The target is a luciferase domain-containing protein from Limnohabitans planktonicus. Its binding site combines helices, nearby loops and the tail of the chain.

Target sequence: MHKLKQFLPQKIYLPHTMKLSDKGPIKPPPTMPGLLGDLVETIQKWPGVISATHWDLYRPSVADGADFYIGDNEIGHIHFDGEAHVATDAQISQSFIEQGKAQPFRYRADPTYRHWTQVKITNPTHCENTLALFRANYERLTVLARPVTC

Starting nanobody: QVQLQESGGGLVQAGGSLKLSCTASGLTGDNYILGWFRQIARKKREFVASIGGDSGFTNYLDSVKGRFIISRDDAKNTLYLQMNSLKPEDTAVYYCAALVIGDDLPGFPGWDYWGQGTQVTVSS

Computed backbone of the complex, before any changes:
Amino acid sequence: MHKLKQFLPQKIYLPHTMKLSDKGPIKPPPTMPGLLGDLVETIQKWPGVISATHWDLYRPSVADGADFYIGDNEIGHIHFDGEAHVATDAQISQSFIEQGKAQPFRYRADPTYRHWTQVKITNPTHCENTLALFRANYERLTVLARPVTC
Amino acid sequence: QVQLQESGGGLVQAGGSLKLSCTASGLTGDNYILGWFRQIARKKREFVASIGGDSGFTNYLDSVKGRFIISRDDAKNTLYLQMNSLKPEDTAVYYCAALVIGDDLPGFPGWDYWGQGTQVTVSS
């Protein structure tokens, strides 16, 4: 489509993980189409997960998928078109890429996203890979939310 | 009722190895993280390693990375810490711990369940 060719380079708003409140109004996540519906619903049921509308980069009042958070930390987000972007660390990223289950996030040249991963979801195997990727990052962020000394 | 019990501590010479075990009972489901902490004399208890309950991904304190290996045996409900290339500064009481992944991140900011600890002493 004509608008896609005019798409500006993605500038993700803050370094590492942007707080949900800084992305825009916090609204319930939309119903996701097709294969994405069951995947999103599964993640939304995990203890402590906050899910909200993911906003379009260029039209900030237009929904473009679902965000997933634990506390102030983004686990990842899933777009209506089936693009999943996951805020992984180096270990999780390398493991899933080496297994052929995810790809490096296309904007890794920005240090903020150096270890982010992506999956284009078009079939049930991609859903399984995305679910496992989200689960790994969710568990990691749960540990990081706790103090390292006590 | 959740109970964690460590074993395998002892005295070892620098450069040596020990393997710690932690038996876990009363943990149900997949919403737990297991890990190891240690307390060096007169210091705060510090994180050593963790392993994801479902994902199996590990995290390590930088000073032990490459020397310590955390693992678990789900059939035996047992967590392990293989400690290699031990140094005198690794001398500590080692604690097994469990973190419940929950929607109520609680009045206690630390981990939820703890073992009694096992002493590891590394002599020069």

Numbering runs sequentially along each chain. Mutations are always in the binder, and the residues they touch belong to the target. All structures and changes in binding are computed, not measured.

Binder P109 rests on target P147, while G102, D103 and P106 only graze the target. What would you expect from G102T, D103Y, P106N and P109T?

A large predicted decline. Y103 settles against G48, but T109 only skims P147, and framework contacts with target T149 and C150 disappear. No single mutation can be blamed.

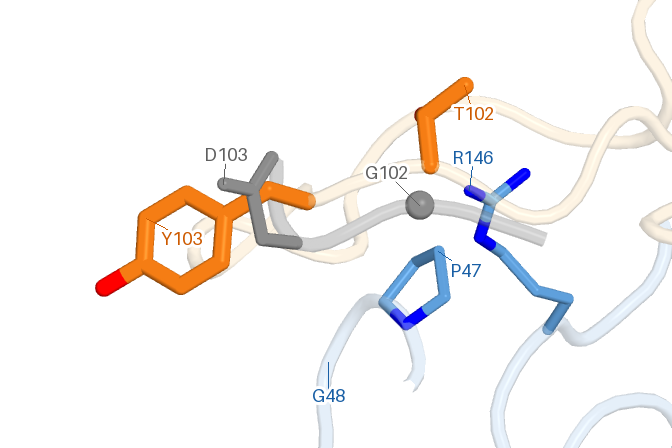
G102T and D103Y by target P47, G48 and R146, with old side chains gray, new ones orange and target residues blue. These views use one predicted model apiece and draw its polar contacts as dashes; some don't hold up in repeat predictions, and the text doesn't count them.

Binder I33 touches E139 and V143, D54 salt-bridges R135, S55 hydrogen-bonds E139, and G56 grazes it. Do I33L, D54G, S55R and G56N cost affinity?

Yes, predicted affinity falls steeply. No reliable pose emerges, perhaps because two polar anchors go at once.

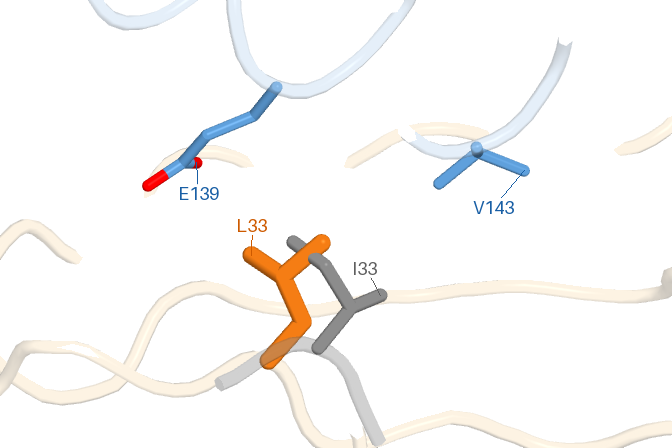
I33L beside target E139 and V143.

Binder F57 nestles among Q91, I92, S95, F96 and A136, L99 meets T142 and R146, and P106 and G110 brush the tail. What is the net effect of F57Y, L99D, P106W and G110I?

A large predicted loss. The pose is uncertain, though burying a charge at 99 could be costly.

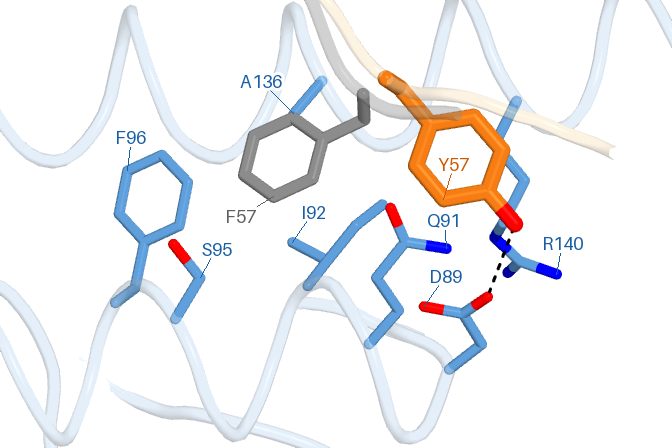
F57Y among target Q91, I92, S95, F96 and A136.

Binder D54 pairs with R135, T58 bonds to Q91, I101 lies against Y138 and T142, and P109 against P147. Would D54P, T58L, I101H and P109F leave binding unaffected?

No, modelled binding drops sharply. Without a dependable pose, contacts cannot explain why.

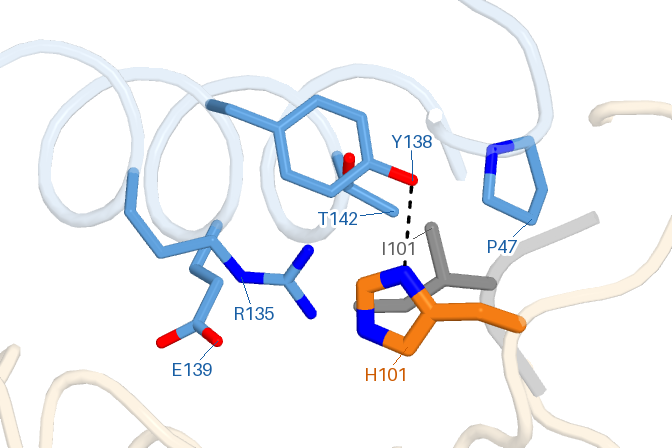
I101H near target Y138 and T142.

Binder I33 and S55 contact E139, V100 skims R146, and I101 meets Y138 and T142. Does the I33L, S55P, V100L, I101L design bind more tightly?

No, it is predicted to bind far less tightly, with no settled pose. Proline lacks serine's hydroxyl and backbone NH, so lost bonding to E139 may contribute.

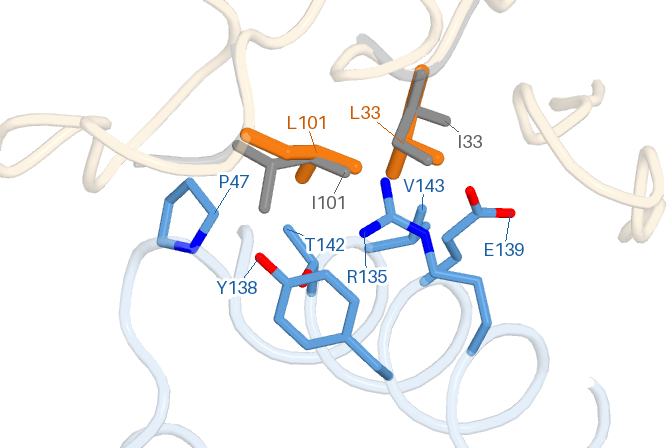
I101L and I33L, laid onto the earlier pose, near target Y138, E139, T142 and V143.

Binder D54 pairs with R135 near E139, G102 and P106 graze the target, and D104 has no steady partner. What would you anticipate from D54V, G102T, D104N and P106T?

A predicted improvement, and all four mutations carry forward. V54 still lies against R135 and bonds to E139 through its backbone. Removing repulsion with E139 may outweigh losing the salt bridge, though that mutation is not isolated. Binder D103 and L105 now engage target G48, and binder G110 bonds to P147, while framework contacts with target T149 and C150 lapse.

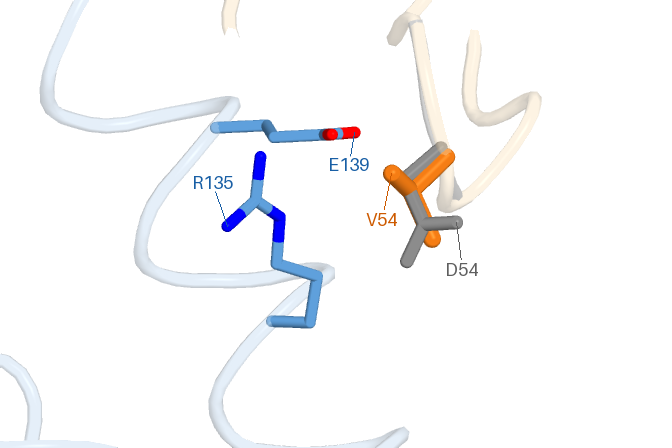
D54V beside target R135 and E139.

Binder D30 hydrogen-bonds R135 through its backbone. If we make D30T, do we lose affinity?

No, predicted affinity stays about the same. T30 makes the same bond, which probably depends little on the side chain. The mutation is not kept.

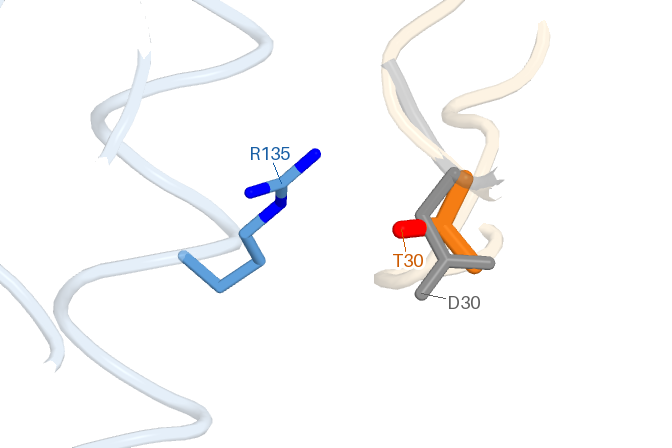
D30T beside target R135.

Binder V54 rests on R135, F57 occupies the patch around I92, T102 skims P47 and G48, and F108 bonds to R146. What do V54R, F57I, T102S and F108Y do overall?

They bring a large computed loss. The pose shifts, I57 reaches only I92 and A136, and Y108 loses the bond. R54 puts positive charge beside R135, so repulsion may compound the poorer packing.

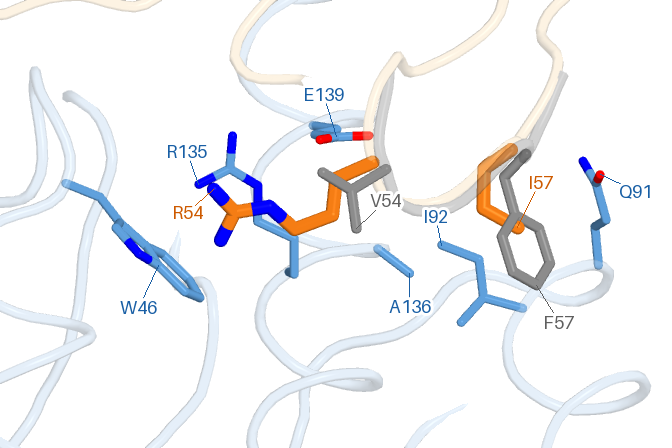
F57I and V54R near target I92, R135, A136 and E139, with the old binder laid onto the new pose.

Binder F57 covers its patch, L99 meets V143 and R146, D103 bonds to G48, and L105 touches G48 and I70. Is binding indifferent to F57I, L99K, D103Y and L105S?

No, it is predicted to drop greatly. I57 keeps only I92, K99 moves to T142, Y103 loses the bond and S105 disengages. Binder G110 and D112 also lose their bonds to the tail. Reduced hydrophobic contact is a plausible contributor.

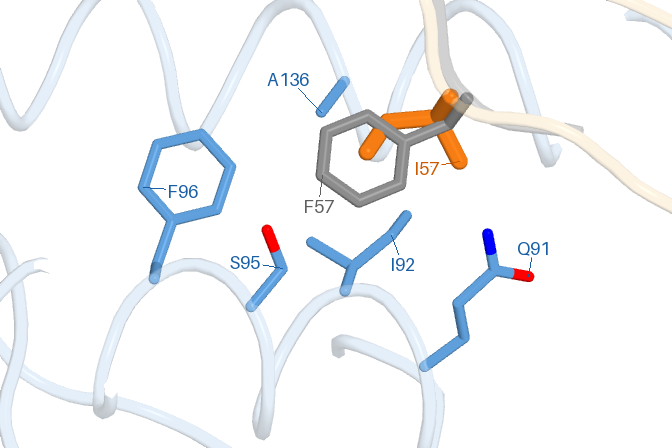
F57I among target Q91, I92, S95, F96 and A136.

Binder T102 lightly brushes P47 and G48. Does T102W bind more tightly than the best design so far?

No, less tightly in the prediction. W102 gains no firmer contact, and binder L105 leaves target G48, suggesting that the bulky ring disturbs its own loop.

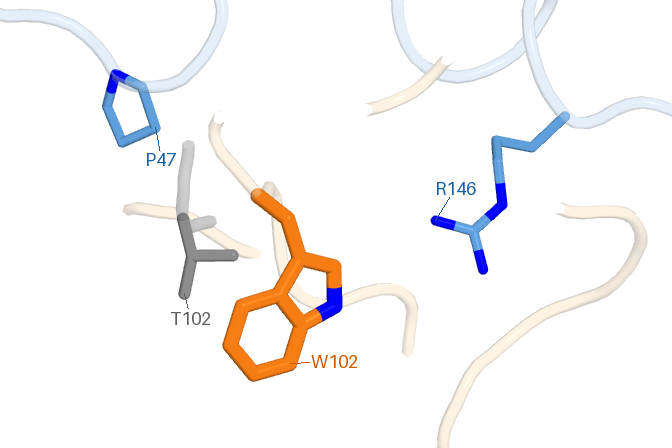
T102W near target P47 and R146.

Binder V54 contacts R135 and E139, T58 bonds to Q91, and T102 and P109 skim the surface. What should follow from V54Y, T58S, T102E and P109Y?

A predicted decline. The new residues keep essentially the same contacts, which explains little, although binder L105 again leaves target G48.

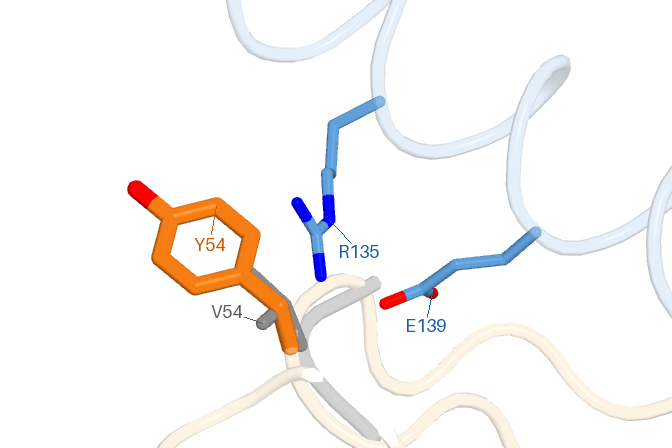
V54Y beside target R135 and E139.

Binder I33 sits against E139 and V143. Does I33V cost affinity?

No, predicted affinity rises, and I33V carries forward. V33 keeps V143 and releases E139, while binder L105 trades target G48 for A145 and R146. Trimming a methyl group may let CDR3, the long binding loop, settle better against the tail.

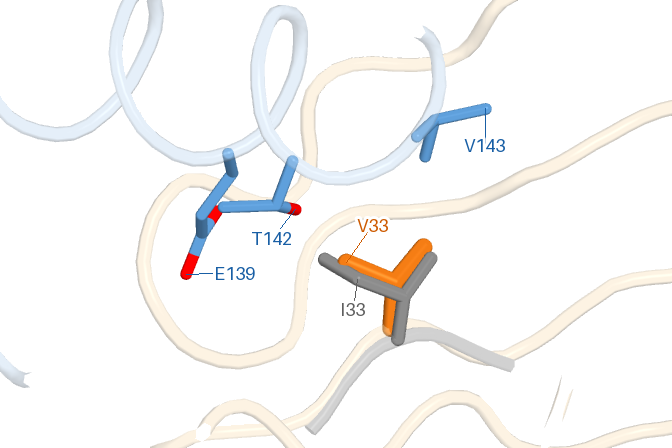
I33V near target E139, T142 and V143.

Binder T102 grazes G48, D103 bonds to it, G110 bonds to R146 and P147, and D112 salt-bridges R146. What is the net result of T102S, D103Y, G110S and D112T?

A loss in modelled binding. The pose shifts, and Y103, S110 and T112 find no steady partners. The missing polar interactions probably contribute.

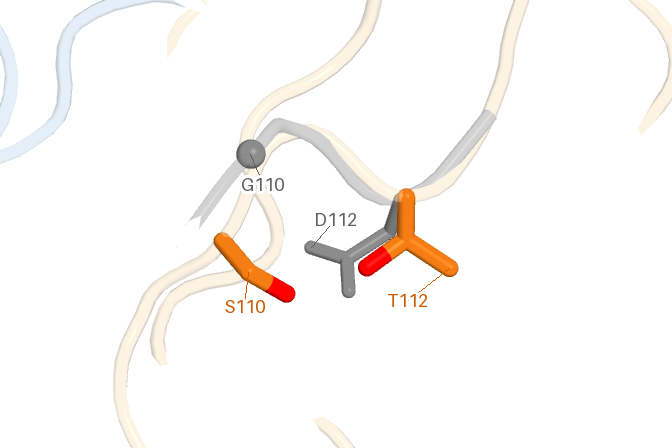
G110S and D112T, with the old binder laid onto the new pose and no target residue close enough to draw.

Binder V54 and F57 lie on the helices, while G110 and D112 hold R146. Would binding stay the same with V54R, F57M, G110Y and D112W?

No, a steep drop is predicted. In a shifted pose, R54 approaches the like-charged R135 and M57 misses F96. Y110 meets T142, and W112 meets V143 and R146, but this packing seems a poor substitute for the polar bonds.

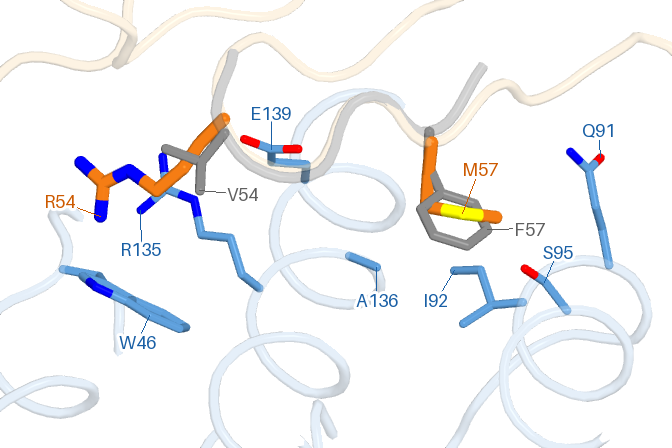
F57M and V54R near target Q91, I92, S95, R135 and E139.

Binder I101 touches Y138 and T142, D103 bonds to G48, and T106 and P109 make glancing contact. Do I101P, D103Y, T106G and P109T tighten binding?

No, predicted binding is far weaker. P101 keeps both partners, Y103 touches G48 without bonding, and binder D30 and N31 lose their bonds to R135. Proline and glycine may reshape the loop.

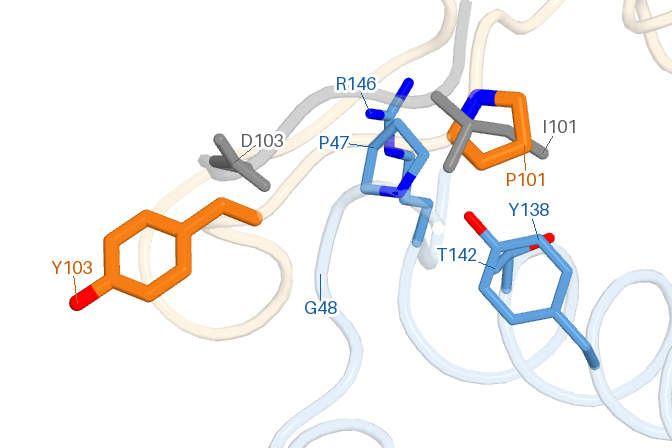
I101P and D103Y near target G48, Y138 and T142.

Binder N104 grazes R146, while L105, F108 and W111 bond to it. L105 also meets I70, T142 and A145, and W111 meets V143 and V148. What would you expect of N104D, L105D, F108E and W111Q?

A large predicted decline. All four positions lose steady contact. Acids might seem suited to R146, but this surface apparently needs hydrophobic cover.

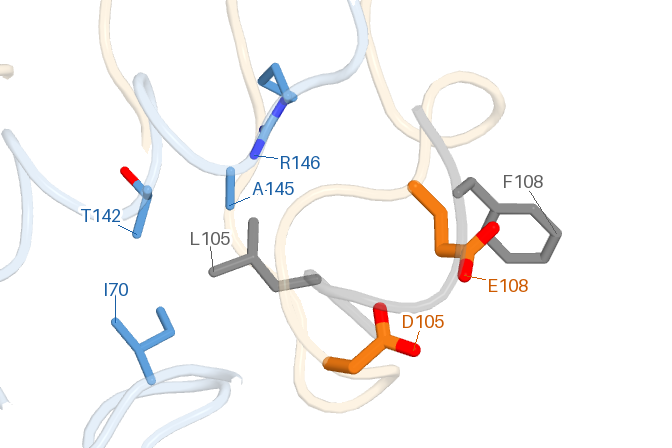
L105D and F108E near target I70, T142, A145 and R146.

Binder F57 fills its patch, D103 bonds to G48, L105 bridges I70 and the tail, and P109 skims P147. Do we lose affinity with F57I, D103Y, L105G and P109Y?

Yes, computed affinity falls sharply. I57 retains only I92, G105 disengages, and both tyrosines merely graze the target. Smaller side chains at 57 and 105 probably sacrifice useful packing.

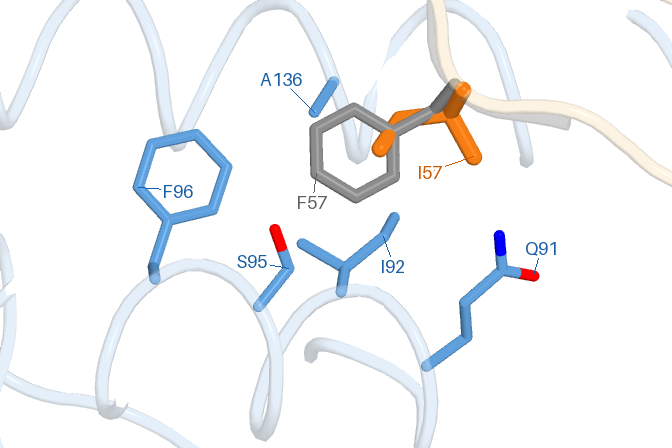
F57I beside target Q91, I92, S95, F96 and A136.

The best design overall carries I33V, D54V, G102T, D104N and P106T. It has a confidently modelled interface and is predicted to bind far better than the start.

Final sequence: QVQLQESGGGLVQAGGSLKLSCTASGLTGDNYVLGWFRQIARKKREFVASIGGVSGFTNYLDSVKGRFIISRDDAKNTLYLQMNSLKPEDTAVYYCAALVITDNLTGFPGWDYWGQGTQVTVSS

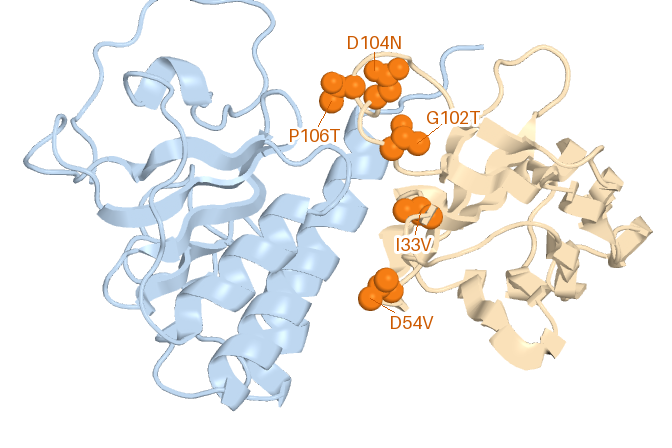
The final complex, with the target pale blue, the binder pale orange and mutated side chains as orange spheres.

What does this target want from a binder?

On the helices, the predictions favor phenylalanine at binder position 57, a compact valine at 33, an uncharged valine at 54 beside target R135 and E139, serine at 55 to bond with E139, and isoleucine at 101. Around the tail, they favor hydrophobic L105 and W111, backbone bonds from F108 and G110, and D112 paired with target R146. Binder D103 adds a bond to target G48.

They disfavor tryptophan at 102 and, judging only from combined mutations, charge at 54 or 99, nonaromatic residues at 57, tyrosine at 103, and tiny or polar residues at 105.